# Mutating a minibinder against a DUF4402 protein

A phenylalanine lies on an exposed strand of the target, a DUF4402 domain-containing protein from Notoacmeibacter sp., where a binder can both pack against its ring and pair with its backbone. Around it are further aromatic side chains and a rim of polar loops. The structures and binding effects described here come from a prediction model, so they are presumably sensible estimates, but none has been measured.

Target sequence: MMKTALAFGGLAALLSSCAAQAATGDVPFNGTIAGTCMFVDGTAGTLAIDPLNYQNLTSLAAPGTLKVIATSNGYNISMDTPTLVRPPEDTTPLSSIGGAYHATGATVVNRFNTDAPYALNQGTTNLNIFFFAGKTGMNIFHAGVYDAQITMRCE

Starting minibinder, 66 residues: MSEIDPDAVFSALFEAQKQQKEENEDINLEIEIDEETFKKIAESYKKNGGKVKLRLTKDGKVEVLD

Predicted structure:
């Protein structure tokens, strides 16, 4: 209803006493965001020989980091089996290879050496991601360049 | 600052798993660690000067062996 003056329009046009009044107008904005999960802000880890065990190659000094953002519940996170590319001079067998992640924020969990999915909570989850490779017996890592990869998935 | 260090926990788990595999035990290599067990491992690590004794069971559980 126009301010009070509208109710009297039939009585007299001069009684359109729509007093000068500051007008306001509401402008709505609407949007729809599709559900998704995504990774952002990743940093690479650094591999080094464990000073407490020269038969282990680890990322303990500098883990990889990654953020995962889920816009809703219902997504999962998983870690693929790690891979390692060794220099050609490193010919003795690995006894084991593994990965781990420490999740904080919207999802809090510690997972070791598993590719099973884990439920993500809506929000931002911060990941520290760890790589391990080991030798046993008399085998040690040869000098050279080592490149590891851990693939995280969210779906 | 004396926070729980996930590096220490995972390093201890990796070493225990490696040693038990070398002994030819049939152990579960995939482990989910609840927060209480995670904290116990980290506390043992700090208490014992960076050394932790762990036993991994065939059903994927972790025992802290003091």
């Amino acid at each position: 209803m126009m301010k009070t003056a509208l109710a009297f329009g039939g009585l007299a046009a001069l009684l359109s006493s729509c007093a000068a009044q500051a007008a306001t107008g509401d402008v709505p904005f609407n949007g729809t965001i599709a559900g998704t999960c995504m990774f952002v802000d990743g940093t690479a880890g650094t591999l080094a020989i464990d000073p407490l065990n020269y038969q282990n190659l680890t990322s303990l000094a500098a883990p990889g980091t990654l953020k995962v953002i889920a816009t809703s519940n219902g997504y999962n996170i998983s870690m693929d089996t790690p891979t390692l590319v060794r220099p050609p001079e490193d010919t003795t067998p690995l006894s084991s290879i593994g990965g781990a992640y420490h999740a904080t924020g919207a999802t809090v969990v510690n997972r070791f050496n598993t590719d099973a999915p884990y439920a993500l909570n809506q929000g931002t989850t911060n990941l520290n991601i760890f790589f391990f490779a080991g030798k046993t017996g008399m085998n040690i890592f040869h000098a050279g360049v080592y490149d590891a990869q851990i693939t995280m998935r969210c779906e | 600052m004396s926070e729980i260090d996930p590096d220490a926990v995972f390093s201890a788990l990796f070493e225990a798993q490696k040693q038990q595999k070398e002994e030819n035990e049939d152990i579960n290599l995939e482990i989910e660690i609840d927060e209480e067990t995670f904290k116990k491992i980290a506390e043992s690590y700090k208490k014992n000067g960076g050394k932790v004794k762990l036993r991994l069971t065939k059903d994927g559980k972790v025992e802290v062996l003091d």

The binder lays its first helix across the target's sheet, with its F10 and F14 among target F112, F130 and F132. Its first strand pairs with target N110 and F112. Each round mutates the baseline, the best design so far, and is compared with it. Mutated positions always belong to the binder.

## Round 1: Q to F at position 17, N to D at position 24

This pair leaves predicted binding essentially unchanged. In the first helix, Q17 touches target F112 and hydrogen-bonds to N113, whereas phenylalanine gives up the bond and packs against S96 and F112, perhaps an even trade. Loop position 24 makes no lasting contact in either form. Neither mutation is kept.

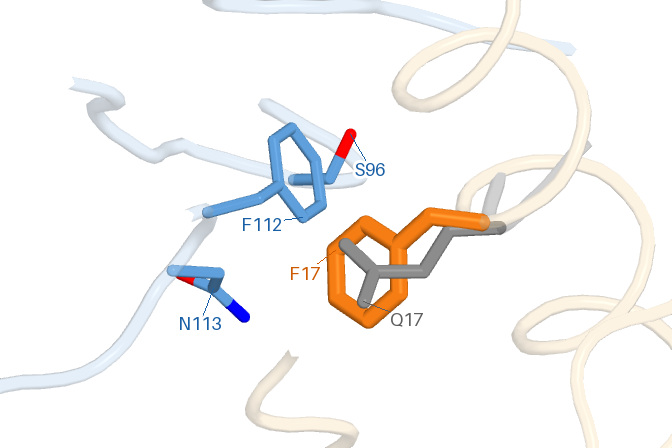
Q to F at position 17 beside target S96, F112 and N113, with the old side chain gray, the new one orange and the target blue. These views use one predicted model apiece and draw its polar contacts as dashes; the discussion ignores those that don't recur across predictions.

## Round 2: F to L at position 10, K to I at 18, L to Q at 29

The result is a predicted loss, and the variant cannot be placed reliably on the target. In the baseline, binder F10 lies against target A100, Y101, H102 and the nearby phenylalanines, a broad surface that leucine may cover poorly. Isoleucine also lacks the amine with which binder K18 bonds to target N56 and K135. Loop position 29 bonds only through its backbone.

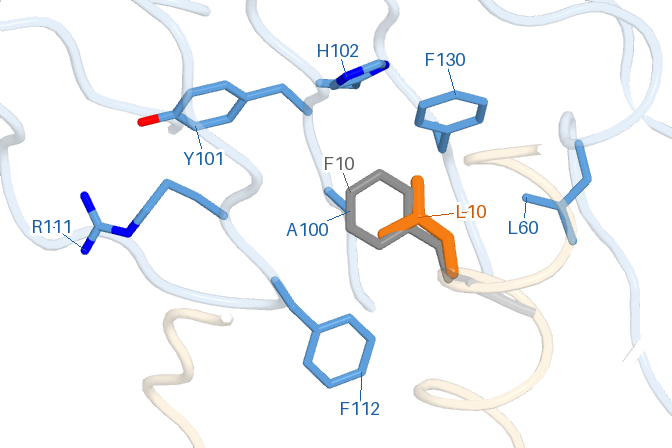
F to L at position 10, with target A100, Y101, H102 and F130.

## Round 3: E to Y at position 3, E to K at 15, E to P at 30

Together these bring a predicted loss and an uncertain binding position. Binder E3 has no steady partner, but E15 bonds to target N53 and N56, and E30 to T114. Proline cannot make that side-chain bond and may distort the entry to the binder's first strand, though its share of the loss is unknown.

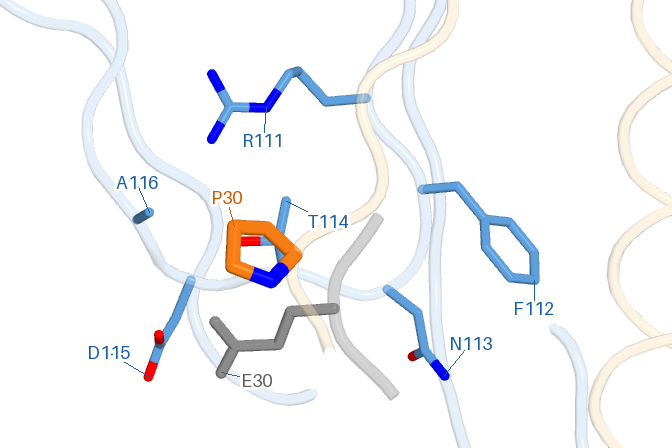
E to P at position 30, near target N113, T114 and D115.

## Round 4: F to V at position 10, L to M at position 13

A predicted loss follows, with no dependable model of the complex. Valine is much smaller than phenylalanine and less comfortable in a helix, so it may leave the patch around target H102 and F130 underfilled. Methionine replaces a leucine that rests on target F112, a milder change.

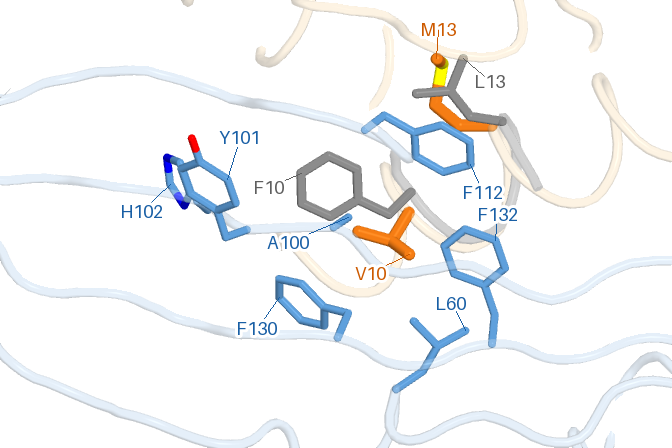
F to V at position 10 and L to M at 13, near target H102, F112 and F130.

## Round 5: D to S at position 7, E to R at position 15

These mutations give a large predicted gain. Serine keeps the aspartate's contacts with target L60 and F130, removes a charge from those nonpolar neighbors and adds a hydrogen bond to the S59 backbone. Farther along the helix, arginine exchanges the glutamate's bonds to target N53 and N56 for a salt bridge with D50 and packing against L52. Either change could contribute, and both enter the baseline.

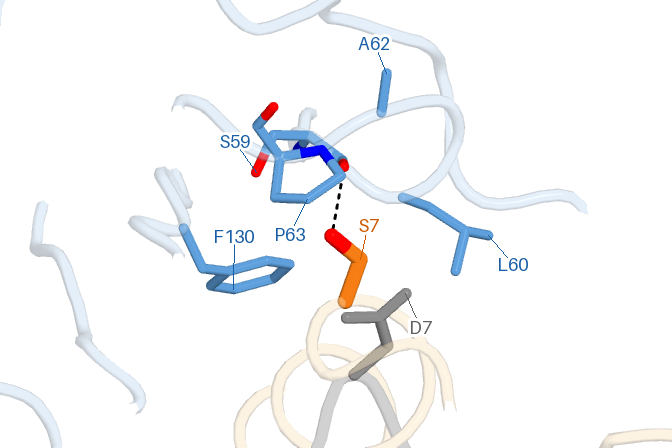
D to S at position 7, beside target S59, L60 and F130.

## Round 6: F to L at position 10, F to V at 14, E to S at 32

The predicted loss is large, and no convincing complex emerges. Both rings on the helix face shrink, including F14, which spans target N56, T58, F112 and F132. On the binder's strand, serine cannot reproduce the salt bridge that E32 now makes with target R111.

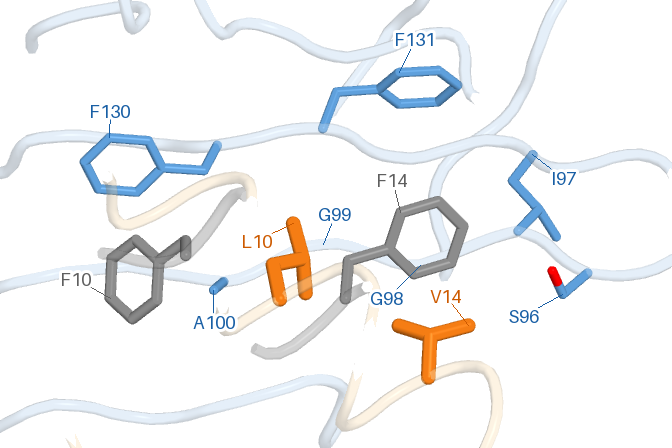
F to L at position 10 and F to V at 14, with target S96, A100 and F130.

## Round 7: F to W at position 14, K to E at 18, I to V at 31

This combination produces a large predicted loss. Tryptophan still touches target F112 and F132 but leaves N56 and T58 for S96, I97 and G98, suggesting that the bigger ring must sit differently. Glutamate bonds to target S96 in place of the lysine's partners, N56 and the backbones of Q55 and K135. Valine preserves the strand pairing but no longer packs against target F112.

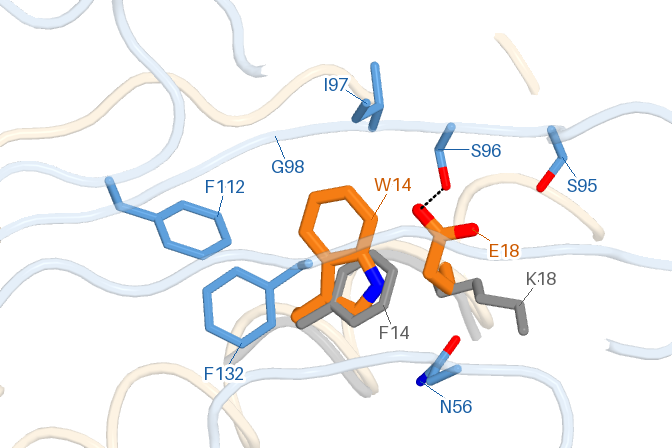
F to W at position 14 and K to E at 18, among target N56, S96 and F132.

## Round 8: R to E at position 15, K to N at position 51

Here the model shows a large predicted loss. Glutamate recovers its bonds to target N53 and N56 but forfeits the D50 salt bridge and the L52 contact. Asparagine at loop position 51 also loses touch with target L52. Since binder S7 is still present, serine alone appears insufficient to hold the earlier gain.

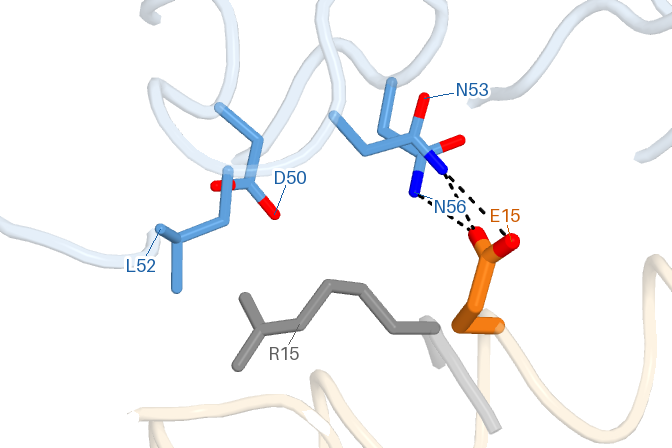
R to E at position 15, near target D50, L52, N53 and N56.

## Round 9: L to F at position 13, K to R at 21, E to K at 32

The three amount to a large predicted loss, with the binder's placement unresolved. Lysine puts a positive charge where glutamate pairs with target R111, which plausibly causes repulsion. Phenylalanine adds bulk beside target F112, while binder K21 only grazes S95 in the baseline.

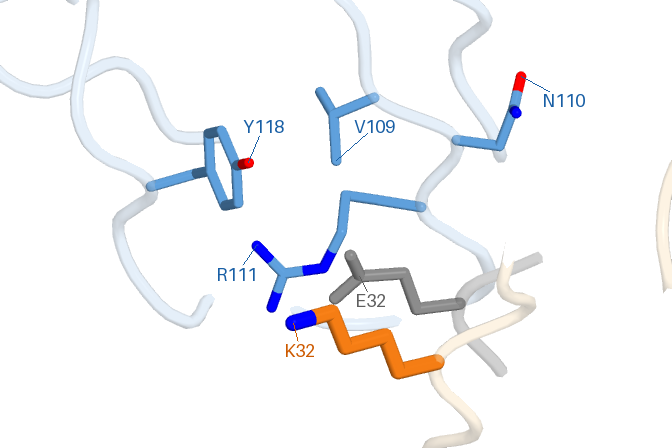
E to K at position 32, near target V109 and R111.

## Round 10: K to N at position 18, E to N at position 32

The two asparagines lead to a large predicted loss. Binder N18 still bonds to target N56 and K135 and swaps Q55 for S95, while binder N32 touches R111 without a salt bridge. Polar contacts survive, so the missing charges or shorter reach may be what matters.

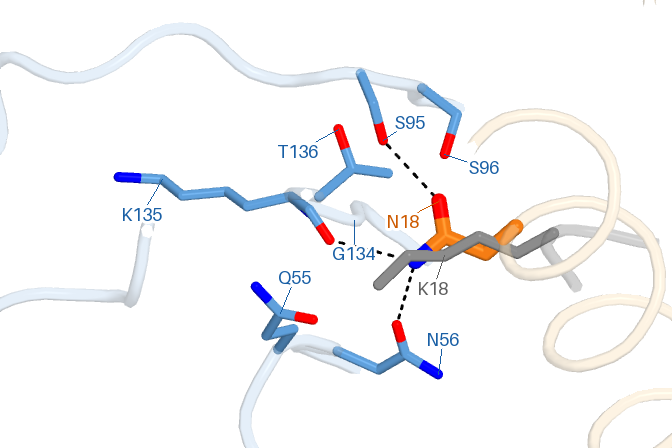
K to N at position 18, among target Q55, N56, S95 and K135.

## Round 11: S to A at position 7, L to I at position 13

Predicted binding holds level. Alanine loses the bond to target S59 but still packs against L60 and F130, and isoleucine maintains the contact with F112. The serine's hydrogen bond therefore looks dispensable, and being small and uncharged may suffice there. The baseline stays as it is.

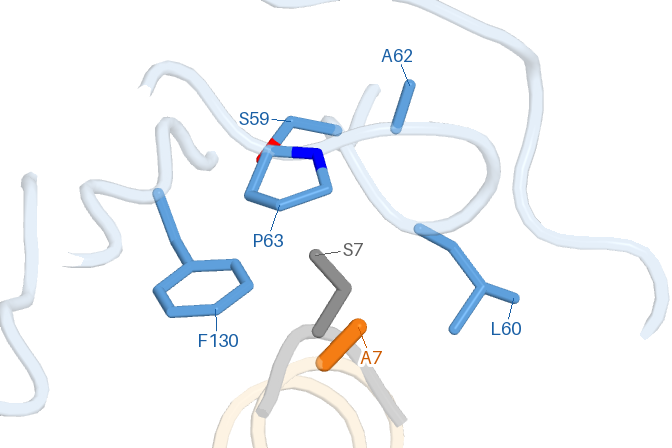
S to A at position 7, beside target S59, L60 and F130.

## Round 12: F to L at position 10, E to D at position 22

The outcome is a large predicted loss, without a trustworthy binding arrangement. Aspartate shortens a side chain that touches only target T136, at the rim. Removing the ring that covers target A100, Y101, H102 and F130 is the likelier cause, although the two are not separated.

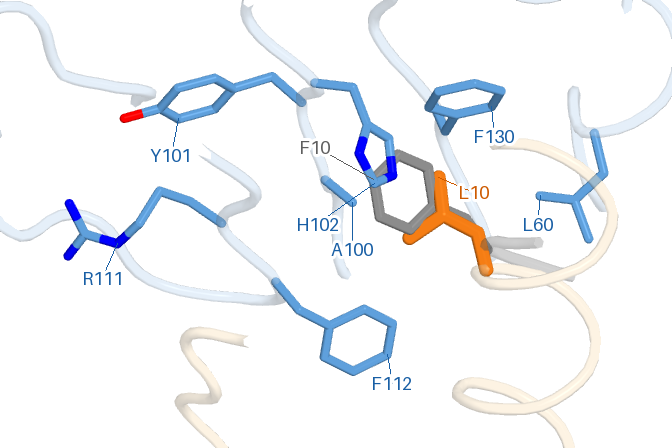
F to L at position 10, facing target A100, Y101, H102 and F130.

## Round 13: L to I at position 29, E to D at 30, E to N at 32

A large predicted loss accompanies these changes around the binder's first strand. Position 29 loses its backbone bond to target N113, the shorter D30 no longer holds N113 or T114, and N32 lacks the salt bridge to R111. The strand and its preceding loop seem to be less well anchored.

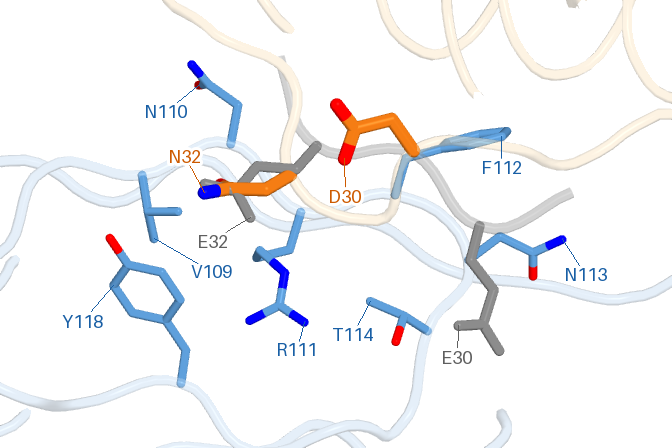
E to N at position 32 and E to D at 30, along target R111, N113 and T114.

## Round 14: A to M at position 8, R to D at 15, L to M at 29

The set comes out as a large predicted loss. Binder M8 packs more fully against target L60, and M29 keeps the backbone bond to N113. Aspartate bonds to target N53 and N56 but sits close to D50, so repulsion probably replaces the arginine's attraction.

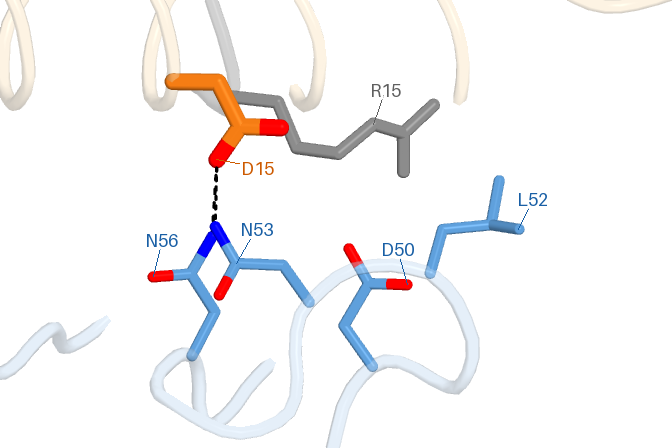
R to D at position 15, near target D50, N53 and N56.

## Round 15: S to D at position 7, F to E at 10, E to A at 35

These substitutions yield a large predicted loss, and where the binder sits is doubtful. Acidic groups replace side chains facing target L60 and F130, where shedding their water would be costly. In the second helix, alanine removes the glutamate that touches target V108 and bonds to N110.

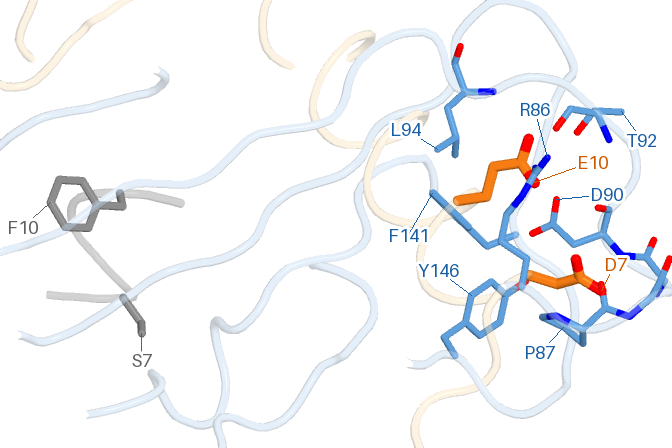
F to E at position 10 and S to D at 7, with the variant overlaid on the baseline's pose and target R86, E89 and F141 drawn.

## Round 16: L to M at position 13, E to Y at position 32

This pair registers a large predicted loss. Methionine retains the contact with target F112, and tyrosine still packs against V109, but the salt bridge to R111 disappears. That missing charge pair is the clearest candidate.

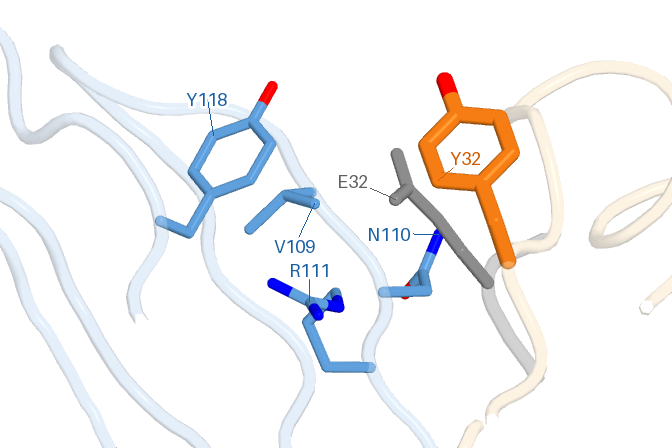
E to Y at position 32, beside target V109, R111 and Y118.

## Round 17: F to H at position 14, I to L at 31, E to Q at 35

The result is a large predicted gain. Histidine touches less of the target than phenylalanine does, but stays against N56 and F132 and adds a hydrogen bond to S96. A compact polar ring may suit this partly polar pocket. Leucine keeps the pairing and packing with target F112, and glutamine keeps the V108 and N110 contacts without a charge. No mutation can be credited alone, and all three join the baseline.

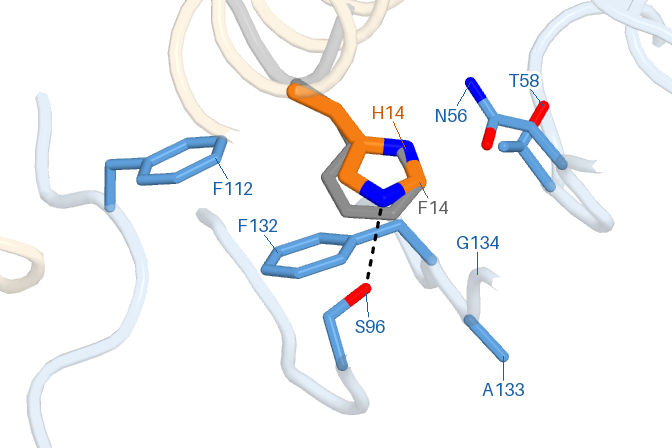
F to H at position 14, among target N56, S96 and F132.

## Round 18: K to Q at position 18, L to I at 31, K to L at 51

The change is a large predicted loss. Glutamine bonds to target S95 and S96, abandoning the lysine's contacts with Q55, N56, K135 and T136. Positions 31 and 51 keep their partners, target F112 and L52. This points toward position 18, although the return to isoleucine may also cost something.

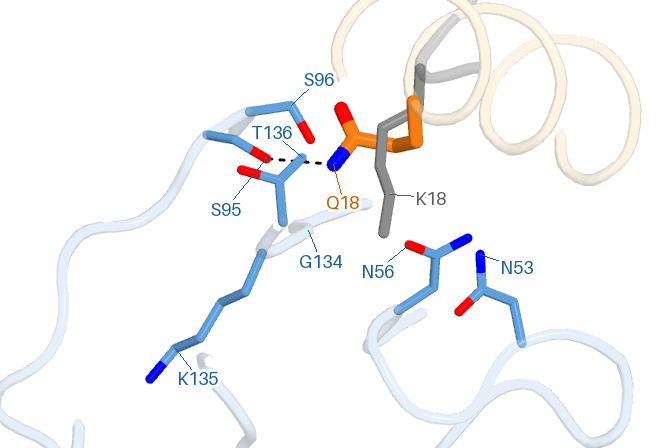
K to Q at position 18, with target N56, S95, S96 and K135.

## The resulting design

The best design is that of round 17, carrying S7, H14, R15, L31 and Q35. Its interface is confidently modelled, with a large predicted gain over the start.

Final sequence: MSEIDPSAVFSALHRAQKQQKEENEDINLELEIDQETFKKIAESYKKNGGKVKLRLTKDGKVEVLD

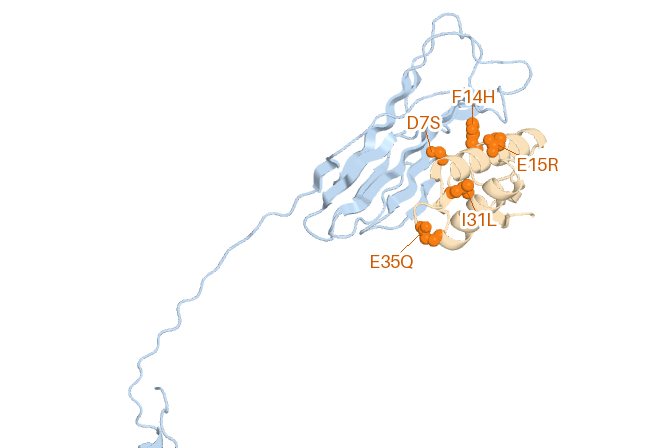
The final complex, with the target pale blue, the binder pale orange and the side chains that differ from the start as orange spheres.

## What the target wants from a binder

Although every round changes several residues, the predictions consistently favor phenylalanine at binder position 10, over target A100, Y101, H102 and F130. Every variant with a smaller or charged residue there lacks a reliable placement. They also favor a small neutral residue at 7, leucine or isoleucine at 13, and a modest ring at 14, with histidine bonding to target S96 in the best design.

Around this core, the predictions favor arginine at 15 for target D50, lysine at 18 for N56 and the nearby backbone, and glutamate at 32 for R111. The binder's strand is best kept paired with target N110 and F112, with leucine at 31, flanked by glutamate at 30 reaching T114 and glutamine at 35 reaching N110. On the same computed evidence, the changes to avoid are acids at 10 or 15, valine or tryptophan at 14, and replacement of binder K18 or E32, even by residues that find other contacts.